# Editing a minibinder against an oxidoreductase dimerisation domain

The site poses a mixed chemical problem. Its strands and loops expose valine, methionine and proline beside charged side chains and backbone groups, so a binder has to cover nonpolar surface without stranding polar atoms. The target is a pyridine nucleotide-disulphide oxidoreductase dimerisation domain-containing protein from Pseudomonadota, and the binder has 70 residues.

Target: MDYANVPTAVFSTPPVGAVGLTEAEAAQRGEIDVYVSSFKPLKHTLTGRAERTMMKLVVDRASQRVLGLHMVGADAPEIVQGFAVALKCGATKRDFDATVGIHPTAAEEFVTLREKRN

Starting binder: QLIDNVSDAEFRAALRRFARRSYPRRYRRQGERYNPFPGFTVAELRRWFRENGNPAFMAALREYRREQAQ

Predicted starting complex, target first:
Amino acid sequence: MDYANVPTAVFSTPPVGAVGLTEAEAAQRGEIDVYVSSFKPLKHTLTGRAERTMMKLVVDRASQRVLGLHMVGADAPEIVQGFAVALKCGATKRDFDATVGIHPTAAEEFVTLREKRN
Amino acid sequence: QLIDNVSDAEFRAALRRFARRSYPRRYRRQGERYNPFPGFTVAELRRWFRENGNPAFMAALREYRREQAQ
């Protein structure tokens, strides 16, 4: 899996960032938990035109390792670049949950996701 | 809205057209396999584009629909 932990980004509108496996790739390896959030970042509300951001974590159910981290929206490349180190170090969903978020940031949503989609 | 009334196949076709126009040339050269949003489902992307009102995506969708209606 040569691309398992390679962070990628596309710097256009909308910006896109990703690291690790997609949901489909991870599901081929075992049972997964998927966490998704869509929200308006507070820092973009001044104009009343704030774009929603969407974030996804793909987690191996047995080990709880975060296998994939995906984002579309403002600042996605910068935020994903930071989290790529966590994935390379083998961070689990428990590690994410134990991390105190910086409020208000868009990035804190990755450590505050709690409801599984599946 | 138009996004809600198109099939998943139509949405994917519009997405590919949008991506070819909006993203770096090297991604365009990947052709039909290029997907700048591999981490998200059609349902998630449909909702995202609907909620955010992306003009370039809507233009690509309208153009696709116009071509199919010939």

All structures and outcomes here are computed by structure prediction, and none comes from an assay.

At the start, the binder's first helix sets Y23 and Y27 against target V10. The following loop places F37 on target P14 and V16, and F40 on target M54, K56, H70, M71 and V72. The second helix supplies E44, W48, E51 and N52. Each mutant is made from, and compared with, the best design so far, called the working design.

## P38T/E44I

This mutant underperforms in silico and has no reliable pose. Binder E44 forms salt bridges with target K56 and R117 and rests on M54. Isoleucine could cover the methionine but cannot pair with either charge, a plausible cost. Binder P38 only grazes target T22, though replacing it may also alter the loop.

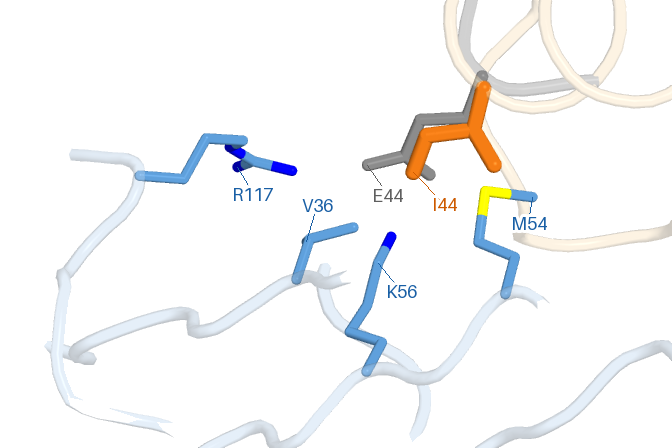
E44I laid onto the earlier design's pose near target V36, M54, K56 and R117, with the old side chain gray, the new one orange and target residues blue. Here and below, any dashes link polar atoms that lie close in one sampled model; a bond that most other predictions lack is treated as absent in the text.

## Y34F/E44L

The modelled interaction gets much weaker, and the binder's placement becomes uncertain. Y34F removes a hydroxyl from a residue that just brushes target V10. Leucine at binder position 44 again gives up the salt bridges, suggesting that the charge is useful even with target E23 nearby.

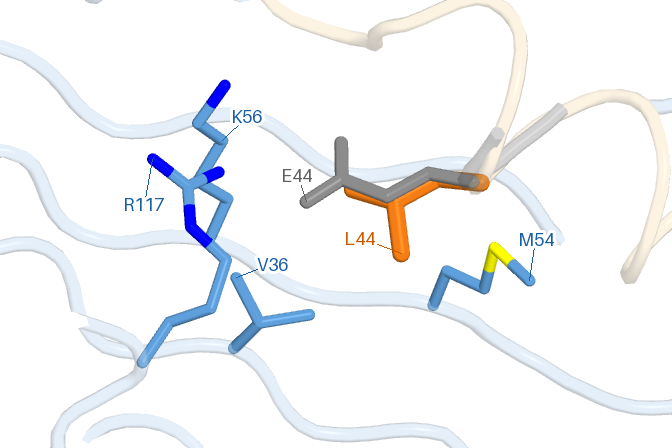
E44L beside target V36, M54, K56 and R117.

## F18L/W48F/N52R/N54L

The mutant is expected to be a weaker binder, with no dependable pose. Binder W48 and N52 both hydrogen-bond to the backbone of target R52. Phenylalanine has no donor, and arginine brings positive charge toward that target arginine. Binder F18 and N54 lie at the margin, by target T13 and P14. No single edit can be blamed.

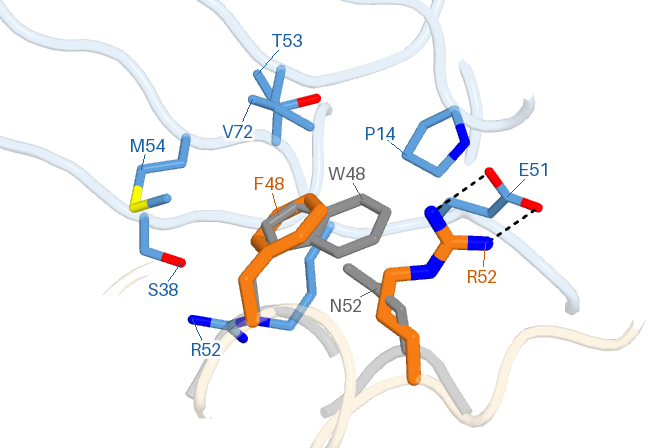
W48F and N52R near target P14, E51, R52, M54 and V72.

## F18Y/F40R/N52D

This combination underperforms badly in silico, and no pose can be trusted. F40R replaces a broadly packed ring with a positive charge beside target K56, probably a poor match. N52D removes the amide that can donate to the target backbone, while F18Y adds a hydroxyl at the interface's edge.

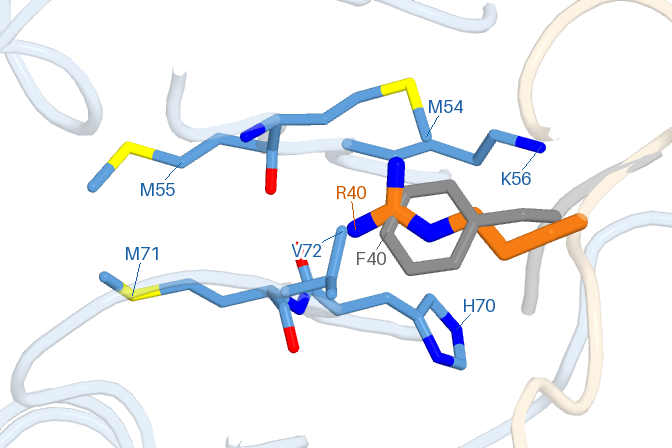
F40R laid onto the earlier design's pose among target M54, K56, H70, M71 and V72.

## Q30R/W48Y

The modelled interaction is essentially unchanged. Binder Y48 covers target P14, M54 and V72 as tryptophan does, without the hydrogen bond to the R52 backbone, and binder F37 gains contact with target V72. Binder position 30 has no steady partner before or after. That hydrogen bond seems dispensable, but neither edit is kept.

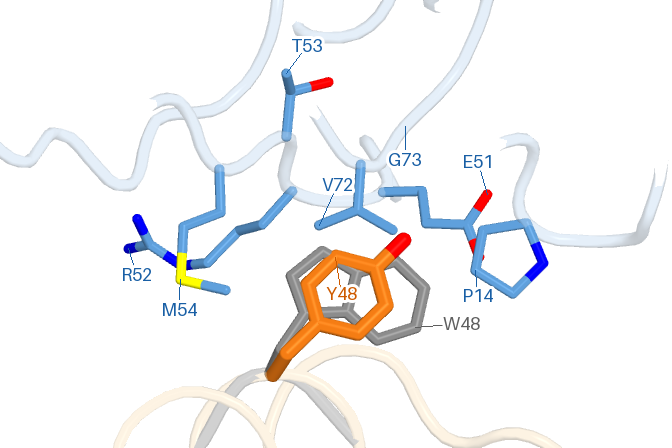
W48Y near target P14, R52, M54 and V72.

## Y34R/F37Q/F40W/E44K

A much weaker binder is predicted, without a credible pose. Binder F37 loses the ring that covers target P14 and V16, F40 grows bulkier, and Y34 becomes charged near target V10. E44K turns a partner of target K56 and R117 into a like charge. Any of these could contribute.

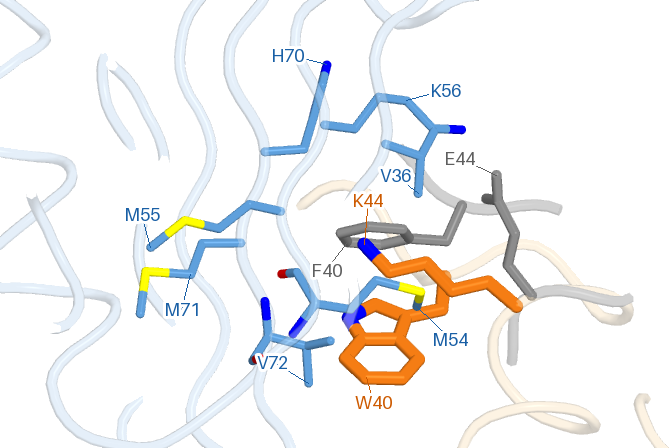
F40W and E44K laid onto the earlier design's pose near target M54, K56, H70 and V72.

## P24M/T41D/L45W/N52Y

The mutant underperforms in silico and does not settle into a clear pose. Binder P24 and T41 touch the target only lightly, and L45 has no steady contact. N52Y replaces the amide bonded to the backbone of target R52, although a bulky W45 could also disturb the binder's own packing.

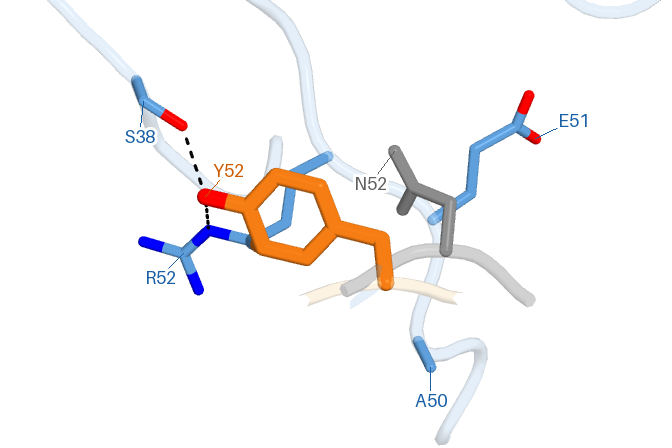
N52Y near target S38, A50, E51 and R52.

## S22A/R26E/R33G/W48Y

This mutant outperforms in silico and becomes the working design. Where binder S22 merely grazes target S12, A22 bonds to it through the backbone. Binder E26 comes within reach of target V10, G33 stays out of contact, and Y48 keeps the nonpolar packing.

Elsewhere, binder F37 reaches target V72, R47 meets target M54, and E51 hydrogen-bonds to target S38. The gain may reflect better overall seating and cannot be assigned to one edit.

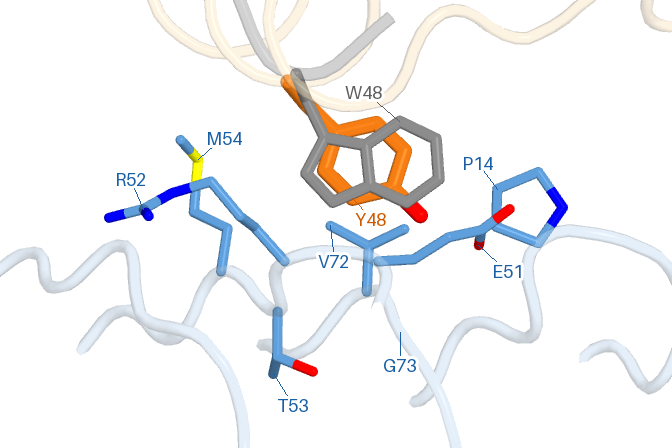
W48Y near target P14, R52, M54 and V72.

## P38A/G53R

The modelled interaction gets stronger, and both edits are carried forward. Binder A38 skims target T22 as proline does, and position 53 still has no steady contact. Binder F18 now packs against target P14, and E26 and Y34 against target V10, while F37 leaves target V72. The effect looks indirect, perhaps through altered loop geometry.

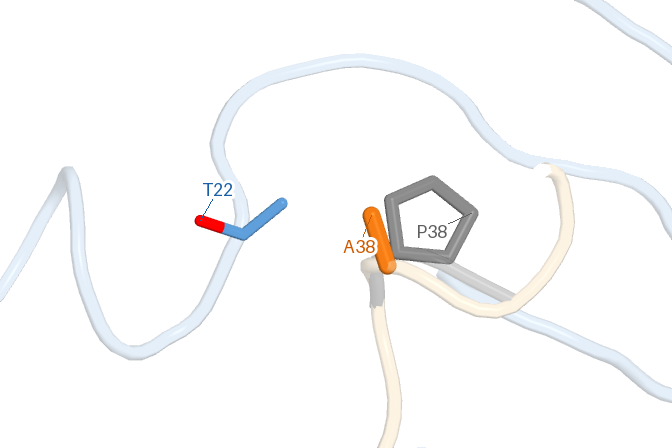
P38A beside target T22.

## A22L/G39V/E51D

The result is expected to be a far weaker binder, and its pose is unresolved. Binder A22 and G39 bond through their backbones to target S12 and K56, close approaches that larger side chains may obstruct. E51D shortens a side chain that reaches both target S38 and R52.

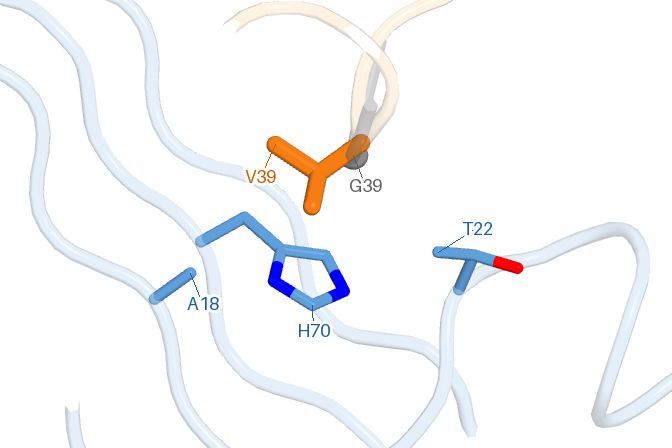
G39V near target A18, T22 and H70.

## F37W/N52V

The modelled interaction weakens sharply. Binder W37 adds target V72 to its contacts with P14 and V16. Binder V52 still touches target R52 but loses the bond to its backbone, which binder Y48 picks up, and binder N54 bonds to the backbone of target T13.

On the first helix, however, binder F18 and Y23 lose their contacts with target P14, and A22 its bond to target S12. The new contacts apparently fail to compensate.

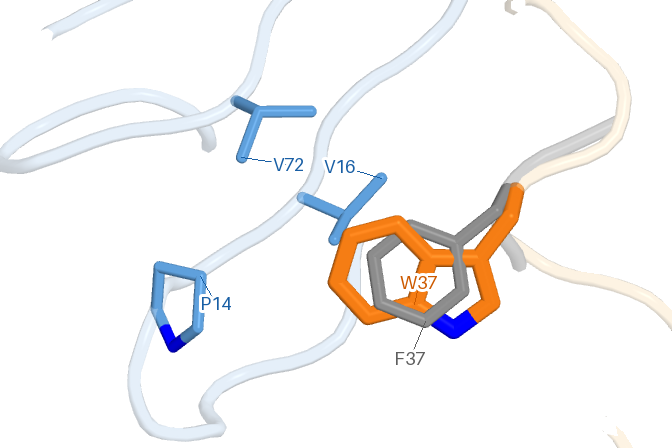
F37W against target P14, V16 and V72.

## N5R/Q30R

The pair is expected to give a stronger binder and joins the working design. Binder R30 packs against target T8, where glutamine has no steady contact, while position 5 stays out of contact. Arginine's reach may help now that other edits are in place, since it finds no partner in Q30R/W48Y. A contribution from N5R cannot be excluded.

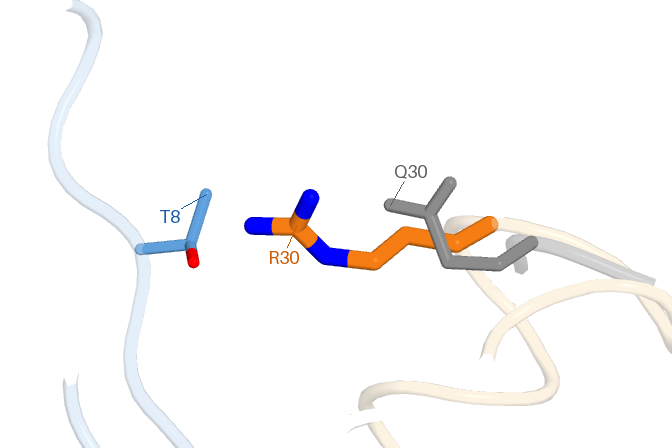
Q30R beside target T8.

## F18N/E51D

In silico, this mutant underperforms by a wide margin. Binder N18 gives up phenylalanine's packing on target P14 and only brushes T13. Binder D51 keeps the salt bridge to target R52 but loses the bond to S38, presumably for lack of length. Binder Y23 shifts from target P14 to F11, and binder F37 also leaves P14, so poorer coverage of that proline may matter.

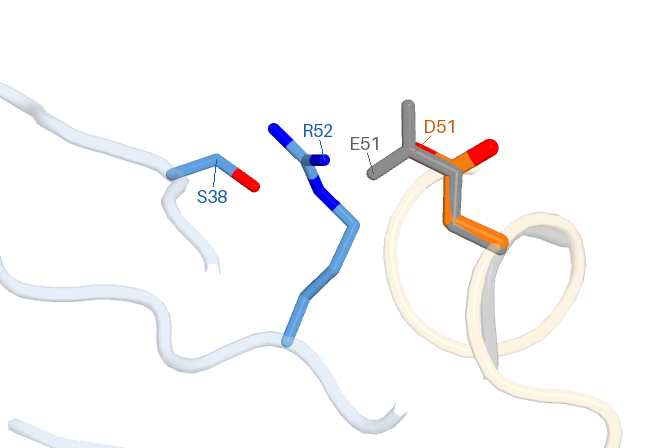
E51D near target S38 and R52.

## P24A/Y34M/N54D

The modelled interaction strengthens, making this the working design. Binder M34 packs on target V10 as tyrosine does, A24 has no steady contact, and D54 only grazes target P14. Binder E26 and R30 gain hydrogen bonds to the backbone of target F11 and A9, respectively. Binder E44 adds packing on target K56, though F37 loses target P14. The edited residues' own contacts explain little, so a better seated first helix is a possible cause.

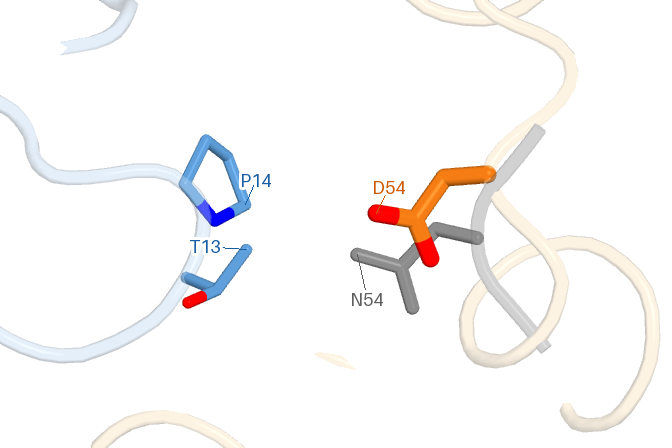
N54D near target T13 and P14.

## F18N/Y23A/F40L/N52S

This mutant is expected to be a much weaker binder, with no convincing pose. Binder F18 loses the ring on target P14, and Y23 loses the side chain that covers target V10 and S12 and bonds to the P14 backbone. F40L and N52S also shrink established contacts. The loss is probably spread across the interface.

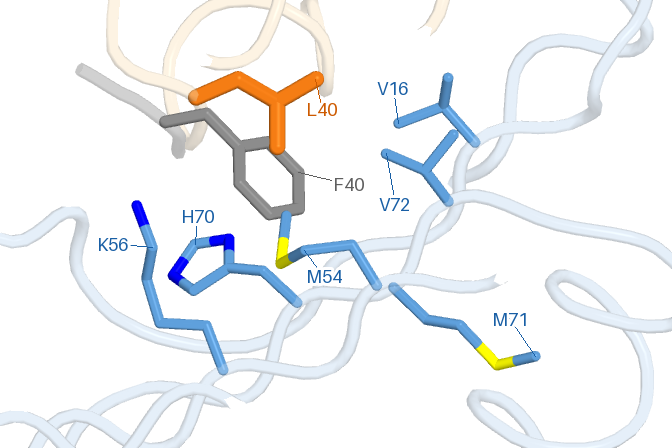
F40L among target V16, M54, K56, H70, M71 and V72.

## G39E/N52Y

The modelled interaction becomes far weaker, and the pose is uncertain. Glutamate might seem suited to target K56, but binder G39 already bonds to it through the backbone. As with valine, a side chain may crowd the site or strain the loop. N52Y also removes the amide bonded to target R52's backbone, so the causes remain entangled.

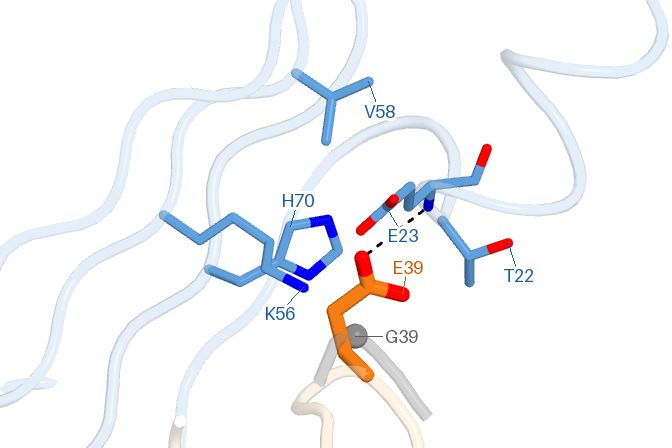
G39E near target T22, E23, K56, V58 and H70.

## S7T/N35D

Performance in silico stays about level. Both binder loop positions lack steady target contacts before and after, which fits the indifference to an added methyl group and charge. The working design stays as it is.

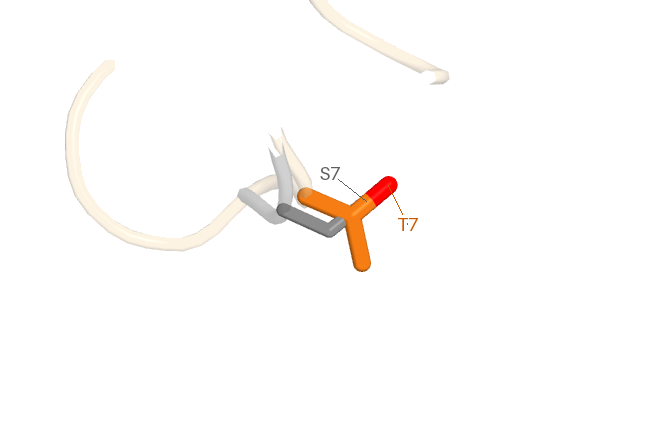
S7T, with no target residue close enough to draw.

## R12L/R17L

The mutant is expected to bind about as well as the working design, and is not kept. Two positive charges leave the binder's first helix, but neither the arginines nor the leucines engage the target steadily.

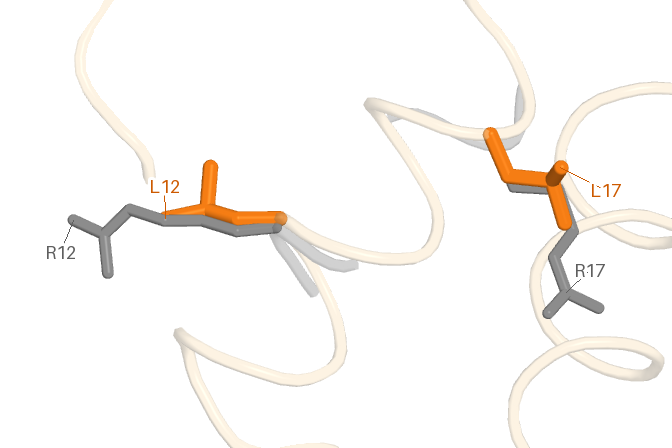
R12L and R17L, with no target residue close enough to draw.

## The resulting design

The best design carries N5R/S22A/P24A/R26E/Q30R/R33G/Y34M/P38A/W48Y/G53R/N54D. It far outperforms the start in silico, and its interface is predicted with confidence.

Final binder: QLIDRVSDAEFRAALRRFARRAYAREYRRRGEGMNPFAGFTVAELRRYFRENRDPAFMAALREYRREQAQ

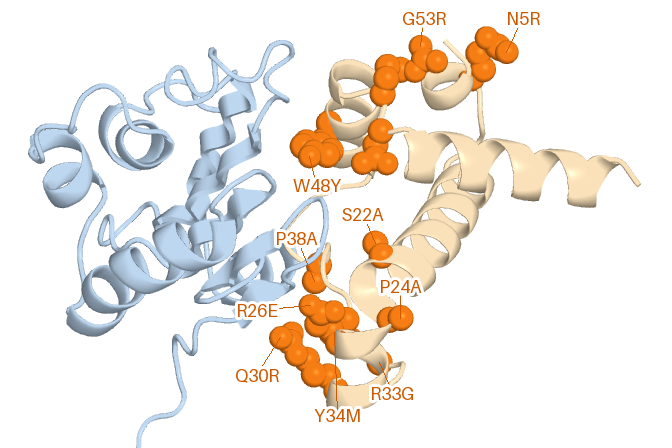
The whole final complex, with the target pale blue, the binder pale orange and side chains that differ from the start as orange spheres.

## What this target wants

The predictions favor aromatic cover for the nonpolar surface: binder F18 on target P14, Y23 on target V10 and S12, F37 on target V16, and F40 across target M54, K56 and H70 through V72. At binder position 48, tyrosine or tryptophan covers target P14, M54 and V72. Methionine serves at binder position 34, against target V10.

Among polar contacts, they favor binder E44 for target K56 and R117, the full length of binder E51 for target S38 and R52, and binder N52 for the target R52 backbone. Binder E26 and R30 add bonds to the backbone of target F11 and A9. Small residues suit binder positions 22 and 39, whose own backbones make the bonds.

The predictions argue against removing the charge at binder position 44, enlarging 22 or 39, shortening 51, or replacing F18, F40 or N52. Every such edit is tested alongside others, so these cautions rest on recurring patterns and contacts, not on isolated effects.